# Editing a helical minibinder against an EthD family reductase

The target was an EthD family reductase from Burkholderiaceae: MHRLIVLHPLPDDPSAFRRYYQEVHMPIAALTPGMLACRYQFDVKGFGSGPSNLVCVYEADFPDEDAMKKAFTTREGLAVLQDVANLPTRLHPQVFHFKVENYRPDGSLAIGCESRKGGA

The starting binder had 69 residues: DDDDDDDDDDETAEFIEMMEEFLEKLEKKIEELLEDGGGDPDAIEILEWIYEMFREILEDMMEDAEDDD

Computed backbone of the complex, before any changes:
């Protein structure tokens, strides 16, 4: 699985940004072809003592990197990028993507005869 | 022998041309805002960021088409 993540910096009017994002931007972004899922998060909090410098985090999941790249070579995918110009903010977002690696909380990755760690 | 051979790539070529036209229109809009002398510099910076994102997408698509054997 491949994930695209968008980090939106804190704008001058977070409430206006939230309304536009939910009412206009997300309906456009939802049309992006090939996604397995998408989600967005407001009320982003810093861990520890500092406030977050982000108003919103957006994530989109794709089967692989090629599916993600292909999505943004379509009219629907390009429309998402175009709409960034309409966001009520003076700052452009940061965009990253990466392969998702899953790790089990129990740390078990090995398959043996009777034990996941290769023990008998 | 370097004829314009319209193989199975016609759909890709049409999309690339559409992207190039869009980039040209976006560049023209940025120039108009700069010439107007009253253009919002933050709006111009966002449009320039969008331009660079589209250009990178187009370049990656063209490179993938060349390397896809």
């Amino acid at each position: 699985m491949h994930r695209l993540i968008v980090l939106h910096p804190l704008p001058d009017d977070p409430s206006a940004f939230r309304r536009y994002y939910q009412e206009v931007h997300m309906p456009i972004a939802a049309l992006t072809p090939g996604m397995l899922a998408c989600r967005y998060q407001f009320d982003v909090k810093g861990f520890g003592s500092g406030p977050s410098n982000l108003v919103c985090v957006y994530e989109a999941d794709f089967p692989d990197e090629d599916a993600m790249k292909k999505a943004f070579t379509t009219r629907e995918g390009l429309a998402v990028l175009q709409d960034v110009a309409n966001l009520p903010t003076r700052l452009h977002p940061q965009v990253f993507h990466f392969k998702v690696e899953n790790y089990r909380p129990d740390g078990s990755l090995a398959i043996g005869c009777e034990s996941r760690k290769g023990g008998a | 022998d370097d004829d314009d051979d319209d193989d199975d790539d016609d759909e890709t070529a049409e999309f690339i041309e559409m992207m190039e036209e869009f980039l040209e229109k976006l560049e023209k809009k940025i120039e108009e805002l700069l010439e107007d002398g009253g253009g919002d510099p933050d709006a111009i910076e966002i449009l320039e960021w969008i331009y660079e994102m589209f250009r990178e997408i187009l370049e990656d698509m063209m490179e993938d088409a060349e390397d896809d054997d």

The site was a largely helical stretch of the target, from Lys69 to Ala85, followed by a loop bearing Arg90, Leu91, His92 and Pro93, and by Val95 on a strand. The binder's first helix lay against target Thr73, Arg75, Leu78 and Gln82, while its second spanned the site from the loop to target Phe72. Below, residues not labelled as the target's belong to the binder.

All structures and binding effects described here were computed, not measured. Each variant was made from the best design so far, called the working design, and compared with it.

## Variant 1

The pair p.Trp49His/p.Phe54Lys was predicted to impair binding greatly. Trp49 had covered target Val84, His92, Pro93 and Val95, and Phe54 had rested on target Leu78, Leu81 and Gln82. The variant could not be placed reliably, perhaps because a smaller polar ring and a charge suited these largely nonpolar patches poorly.

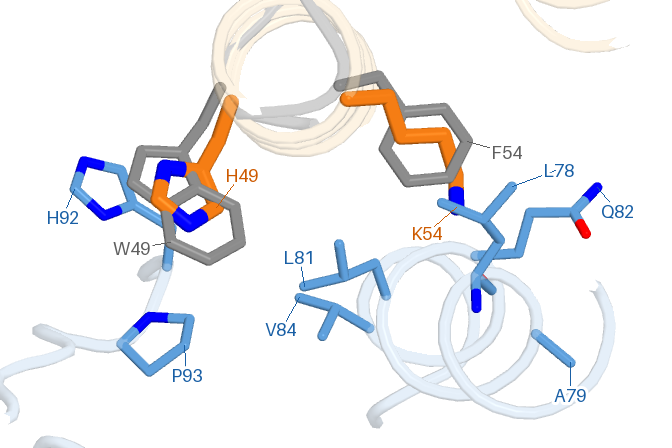
The p.Trp49His/p.Phe54Lys edits overlaid on the earlier pose, with old side chains gray, new ones orange, and target residues, including Leu78, Leu81 and His92, blue. Dashes in these pictures mark polar contacts in a single prediction; a bond that most other predictions lack is treated as absent in the text.

## Variant 2

With p.Phe22Ser/p.Ala43Lys, the binder was superior by the score and became the working design. Ser22 only grazed target Gln82, where the ring had packed, and neither residue at 43 held a steady contact. These contacts did not explain the gain.

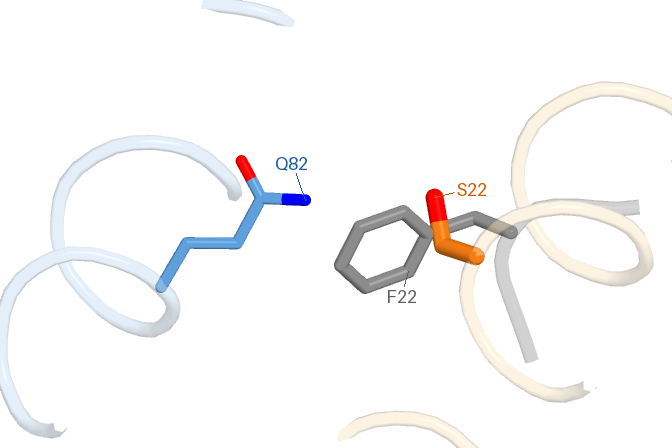
The p.Phe22Ser edit beside target Gln82.

## Variant 3

The set p.Ser22Phe/p.Leu47Lys/p.Asp60Met/p.Met61Ala gave a poorer predicted binder. Phe22 regained its packing on target Gln82, Lys47 lost a faint contact with target Ala85, and Ala61 still met target Thr73. Neutral Met60 lay against target Lys69 without the former salt bridge, a plausible cost even though Asp40 gained one with target Arg90.

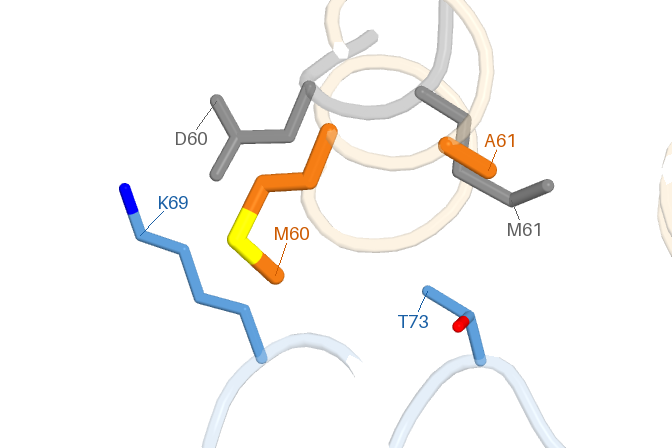
The p.Asp60Met/p.Met61Ala edits near target Lys69 and Thr73.

## Variant 4

Combining p.Asp42Pro/p.Glu45Asp/p.Ile50Glu/p.Ile57Val was predicted to weaken binding. Pro42 gave up the salt bridge to target Arg90, Glu50 replaced nonpolar packing on target Val84 and Ala85, and the shorter Val57 scarcely reached target Phe72. New hydrogen bonds from Lys43, Asp45 and Glu50 to the target backbone apparently did not compensate.

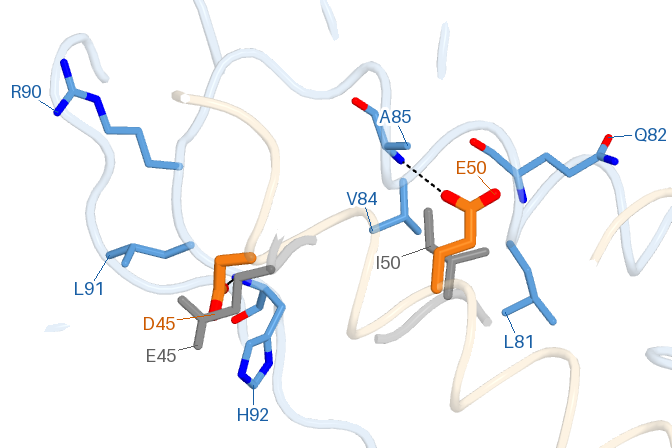
The p.Glu45Asp/p.Ile50Glu edits near target Gln82, Ala85 and His92.

## Variant 5

The variant p.Phe15Leu/p.Glu45Leu/p.Ile46Asp/p.Met53Leu was far inferior by the score, and no dependable pose emerged. Ile46 had nestled among target Val84, Arg90, Leu91 and His92, where burying a carboxylate was probably costly. Losing the Phe15 ring from target Leu78 may also have mattered; positions 45 and 53 had made only marginal contacts.

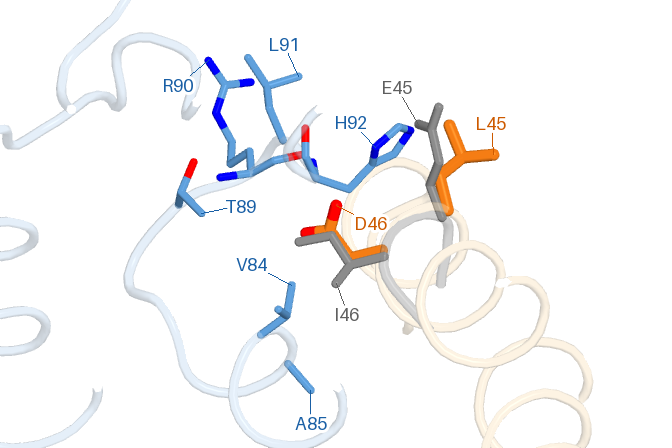
The p.Glu45Leu/p.Ile46Asp edits overlaid on the earlier pose, near target Val84, Arg90 and His92.

## Variant 6

Together, p.Ser22Glu/p.Asp42Glu/p.Ile50Met/p.Met53Ser were predicted to impair binding. Glu22 hydrogen-bonded to target Gln82, and Glu42 kept the bridge to target Arg90. However, Met50 shifted off target Val84, Ser53 lost a light touch on target Leu81, and Trp49 left target Val95. Thinner hydrophobic packing was a likely cause.

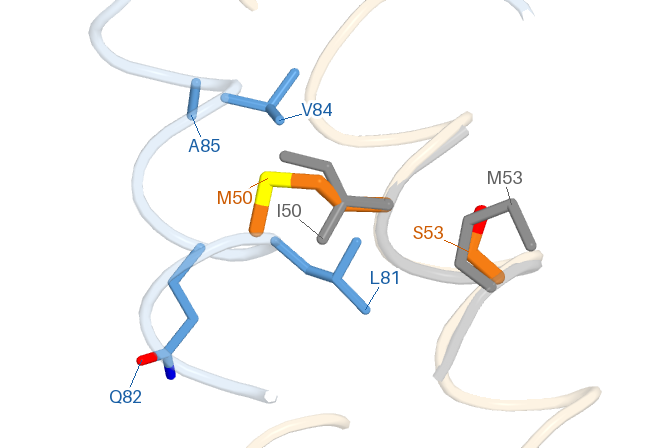
The p.Ile50Met/p.Met53Ser edits facing target Leu81, Gln82, Val84 and Ala85.

## Variant 7

Introducing p.Phe15Tyr/p.Met18Leu/p.Trp49Leu/p.Phe54Gln produced a poorer predicted binder. Each replaced aromatic lost reach: Tyr15 retained only target Thr73, Leu49 only target Pro93, and Gln54 only target Leu78. These losses seemed to outweigh added packing elsewhere, including Leu18 on target Leu78.

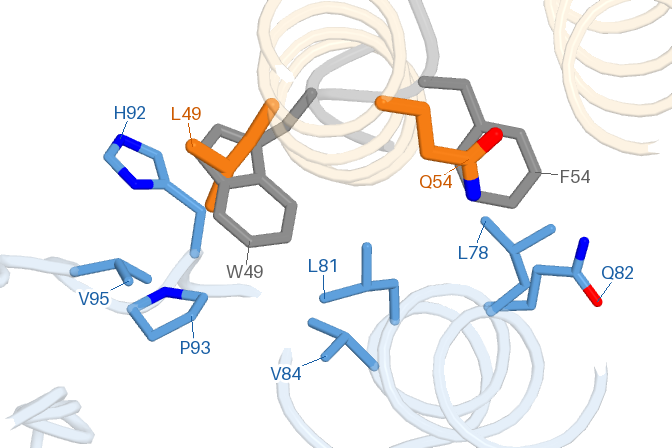
The p.Trp49Leu/p.Phe54Gln edits near target Leu78, Leu81, His92 and Pro93.

## Variant 8

The edits p.Phe15Tyr/p.Leu47Arg/p.Ile50Tyr/p.Asp60Leu were predicted to weaken binding severely. Without a trustworthy pose, the cause stayed uncertain. Tyrosine may have been too bulky where Ile50 had fitted against target Val84 and Ala85, and leucine could not replace the charge pairing of Asp60 with target Lys69.

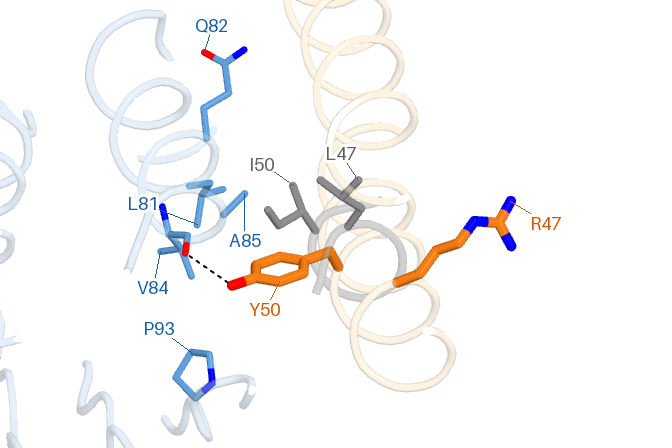
The p.Leu47Arg/p.Ile50Tyr edits beside target Val84 and Ala85.

## Variant 9

With p.Met19His/p.Asp42Trp/p.Ile46Phe/p.Trp49Ser, the design was inferior by the score. The binder adopted a different pose: Trp42 spread across the target loop, Phe46 moved to target Leu81 and Val84, and His19 hydrogen-bonded to the backbone of target Thr73. Ser49 had no lasting contact. The relocated aromatics apparently could not make up for the original packing and the salt bridge to target Arg90.

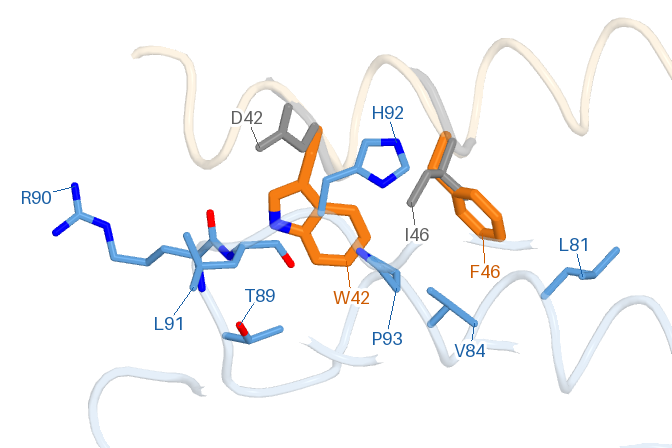
The p.Asp42Trp/p.Ile46Phe edits near target Val84, Arg90 and His92, with the old binder overlaid on the new pose.

## Variant 10

The pair p.Phe15Tyr/p.Asp42Glu was predicted to impair binding. Glu42 preserved the bridge to target Arg90, whereas Tyr15 merely brushed target Thr73, giving up packing that had extended to target Thr74 and Leu78. This suggested that the added hydroxyl fitted poorly.

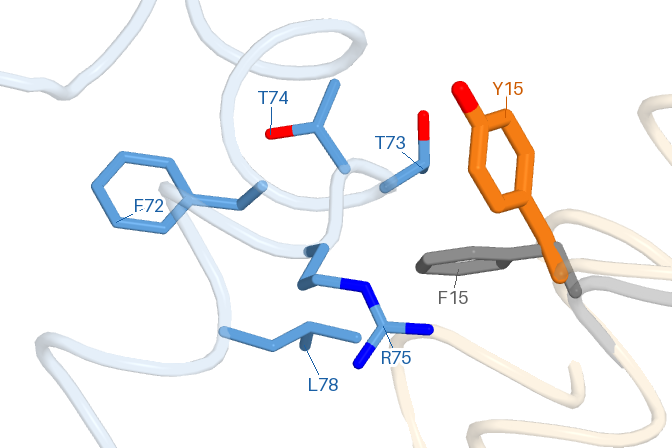
The p.Phe15Tyr edit near target Thr73, Thr74 and Leu78.

## Variant 11

Making p.Phe15Ser/p.Asp42Glu left predicted binding about the same, and the edits were not kept. Ser15 sat against target Thr73, while Met18 picked up target Thr74. Only position 15 differed from variant 10, so serine was better tolerated than tyrosine, and a ring there appeared dispensable.

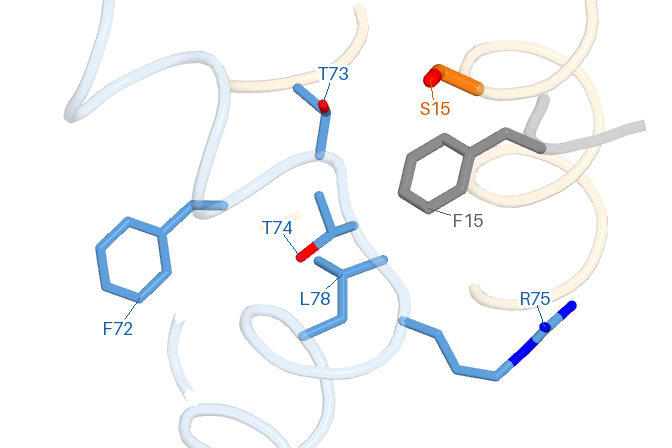
The p.Phe15Ser edit near target Thr73, Thr74 and Leu78.

## Variant 12

The set p.Phe15Gln/p.Met19Leu/p.Trp49Phe/p.Met61Lys was roughly level by the score and was not adopted. Gln15 hydrogen-bonded to target Thr73, and Leu19 and Lys61 kept their predecessors' contacts. Phe49 held target His92 and Pro93 but lost the indole's hydrogen bond and wider reach. Extra packing by Met18 and Met53 may have offset that.

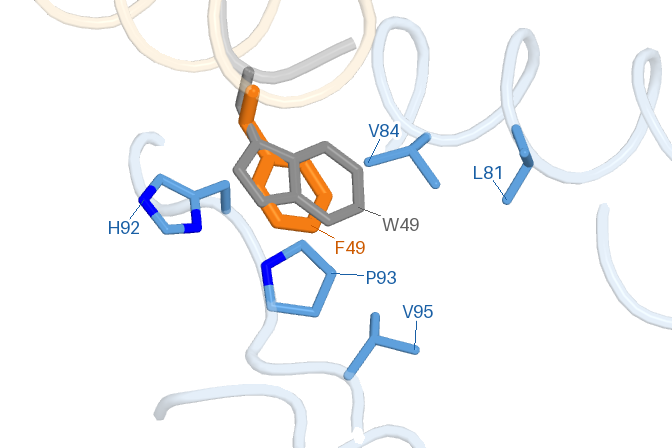
The p.Trp49Phe edit among target Val84, His92, Pro93 and Val95.

## Variant 13

Pairing p.Phe15Tyr/p.Leu47Phe yielded a poorer predicted binder. Phe47 settled more fully on target Ala85, while Tyr15 lost target Leu78. Serine had lost that contact without an overall penalty, so the contacts alone did not account for the decline.

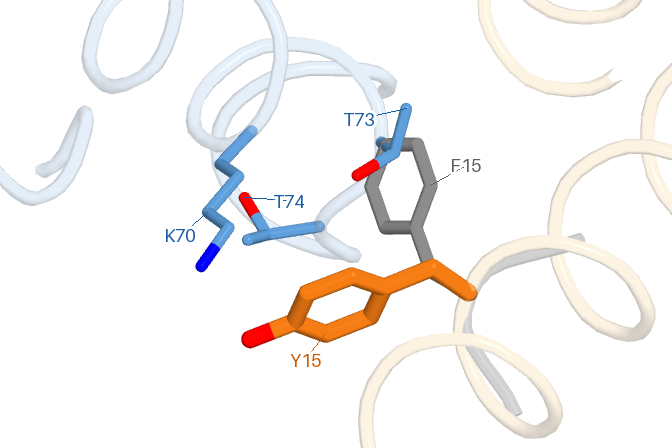
The p.Phe15Tyr edit near target Lys70, Thr73 and Thr74, with the old binder overlaid on the new pose.

## Variant 14

The edits p.Phe15Gln/p.Met19Leu were predicted to strengthen binding and entered the working design. Gln15 lay against target Thr73, Leu19 stayed on target Leu78, and Met53 gained packing on target Leu81. An amide beside threonine and leucine against leucine were plausible chemical matches. By comparison, the two additional edits in variant 12 had jointly cancelled this benefit.

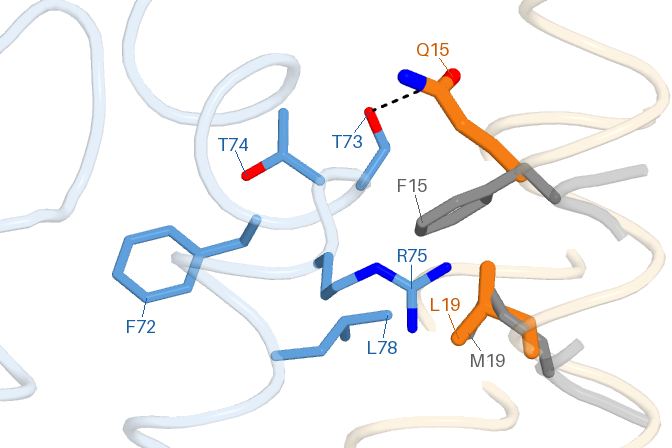
The p.Phe15Gln/p.Met19Leu edits beside target Thr73 and Leu78.

## Variant 15

The combination p.Met18Gln/p.Lys43Ile/p.Met53Glu/p.Asp60Tyr was far inferior by the score. Gln18 let go of target Thr74 and Arg75, charged Glu53 hardly met target Leu81, and Tyr60 traded the salt bridge with target Lys69 for packing. Position 43 still lacked a steady partner. The losses probably added up, despite a new bridge from Asp40 to target Arg90.

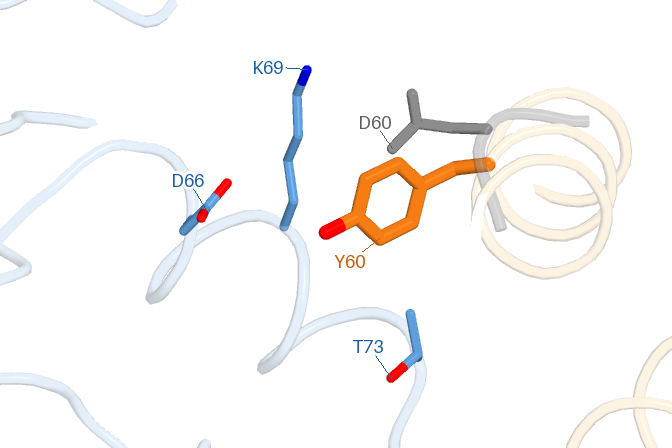
The p.Asp60Tyr edit near target Asp66, Lys69 and Thr73.

## Variant 16

With p.Ile46Arg/p.Phe54Tyr, binding was predicted to weaken sharply. Both new side chains hydrogen-bonded to the target backbone, but Arg46 kept only target Leu91 among isoleucine's packing partners, and Met53 came off target Leu81. As in variant 4, hydrogen bonds seemed a poor exchange for nonpolar fit.

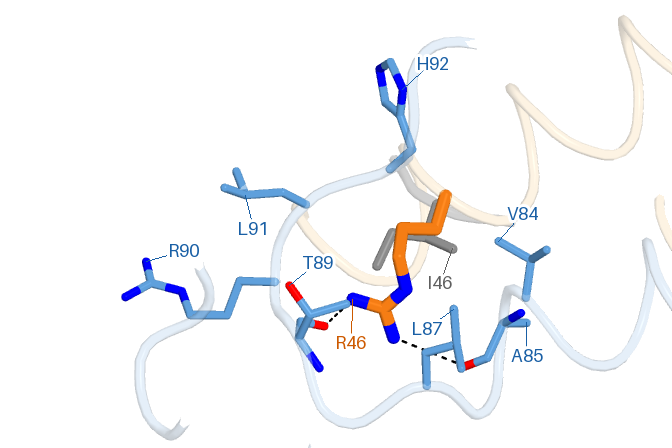
The p.Ile46Arg edit among target Ala85, Thr89 and Leu91.

## Variant 17

The set p.Met18Trp/p.Asp42Tyr/p.Lys43Gln/p.Ile46Glu made a much poorer predicted binder, with no reliable placement on the target. It removed the aspartate paired with target Arg90 and again put a charge where Ile46 had packed against the target loop. Either could have contributed, as could the added bulk at 18.

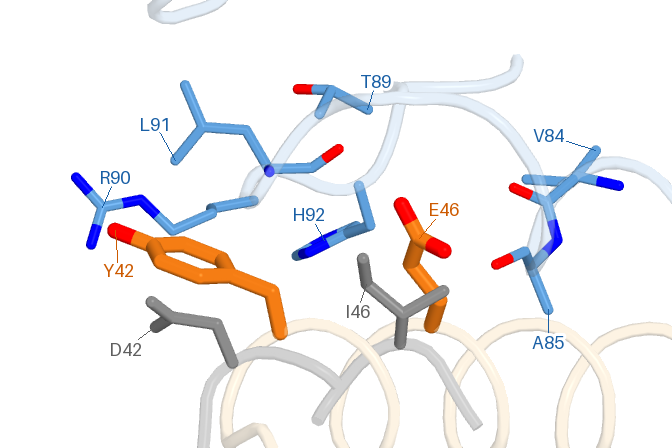
The p.Asp42Tyr/p.Ile46Glu edits near target Arg90, Leu91 and His92.

## Variant 18

Together, p.Ser22Phe/p.Lys29Gln/p.Trp49Phe/p.Phe54Ala were predicted to improve binding and were carried forward. Ala54 withdrew from target Leu78, Leu81 and Gln82, and Phe22 took over that patch from the other helix. Gln29 added a hydrogen bond to target Gln82, while Phe49 covered target His92, Pro93 and Val95. Rings at 22 and 54 may have competed for space, which would also fit variants 2 and 3, although no variant isolated this effect.

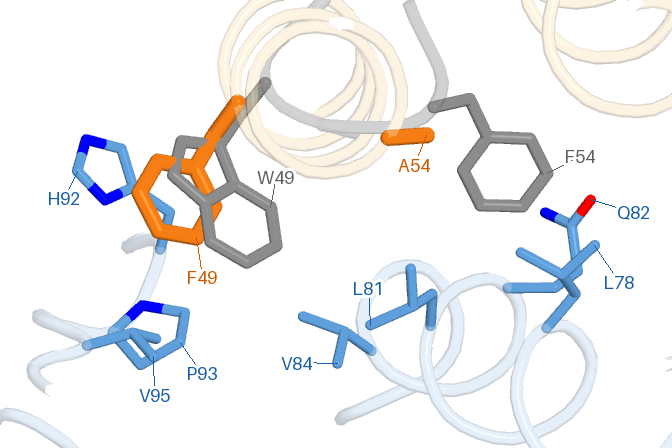
The p.Trp49Phe/p.Phe54Ala edits near target Leu78, Leu81, His92 and Val95.

## What the predictions favored

Variant 18 was the best design overall, far superior to the start by the score. Its net edits were p.Phe15Gln/p.Met19Leu/p.Lys29Gln/p.Ala43Lys/p.Trp49Phe/p.Phe54Ala, and its interface was modelled with confidence.

Its sequence was: DDDDDDDDDDETAEQIEMLEEFLEKLEKQIEELLEDGGGDPDKIEILEFIYEMAREILEDMMEDAEDDD

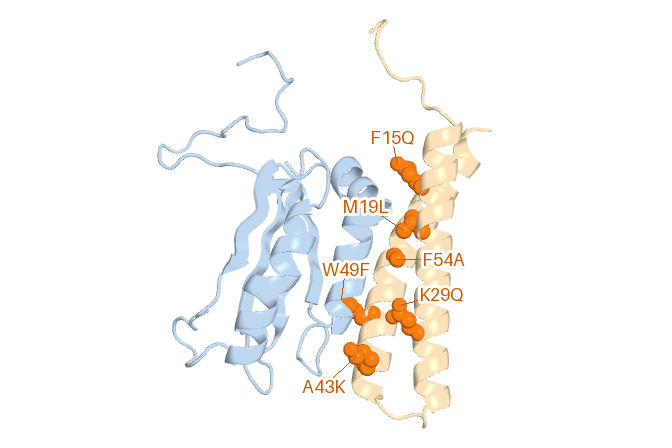
The final complex, with the target pale blue, the binder pale orange, and side chains that differ from the start as orange spheres.

The predictions favored a hydrophobic centre: Ile46 between target Val84 and the loop, an aromatic at 49 over target His92 and Pro93, Ile50 on target Val84 and Ala85, Met53 on target Leu81, and Ile57 on target Phe72. The patch around target Leu78 and Gln82 seemed best served by a single phenylalanine, at either 22 or 54, with Met18 and Leu19 packing nearby.

Polar residues were favored around this centre. Acids at 42 and 60 paired with target Arg90 and Lys69 at opposite ends. In the final model, Gln15 met target Thr73, Gln29 hydrogen-bonded to target Gln82, and Lys43 reached the backbone of target Ala85.

The predictions disfavored variants with a charge at 46, tyrosine at 15, a replacement for Ile50 or Met53, or no acid at 42 or 60. Because edits came in groups, these were mostly recurring associations, but together they argued against trading central packing for extra hydrogen bonds.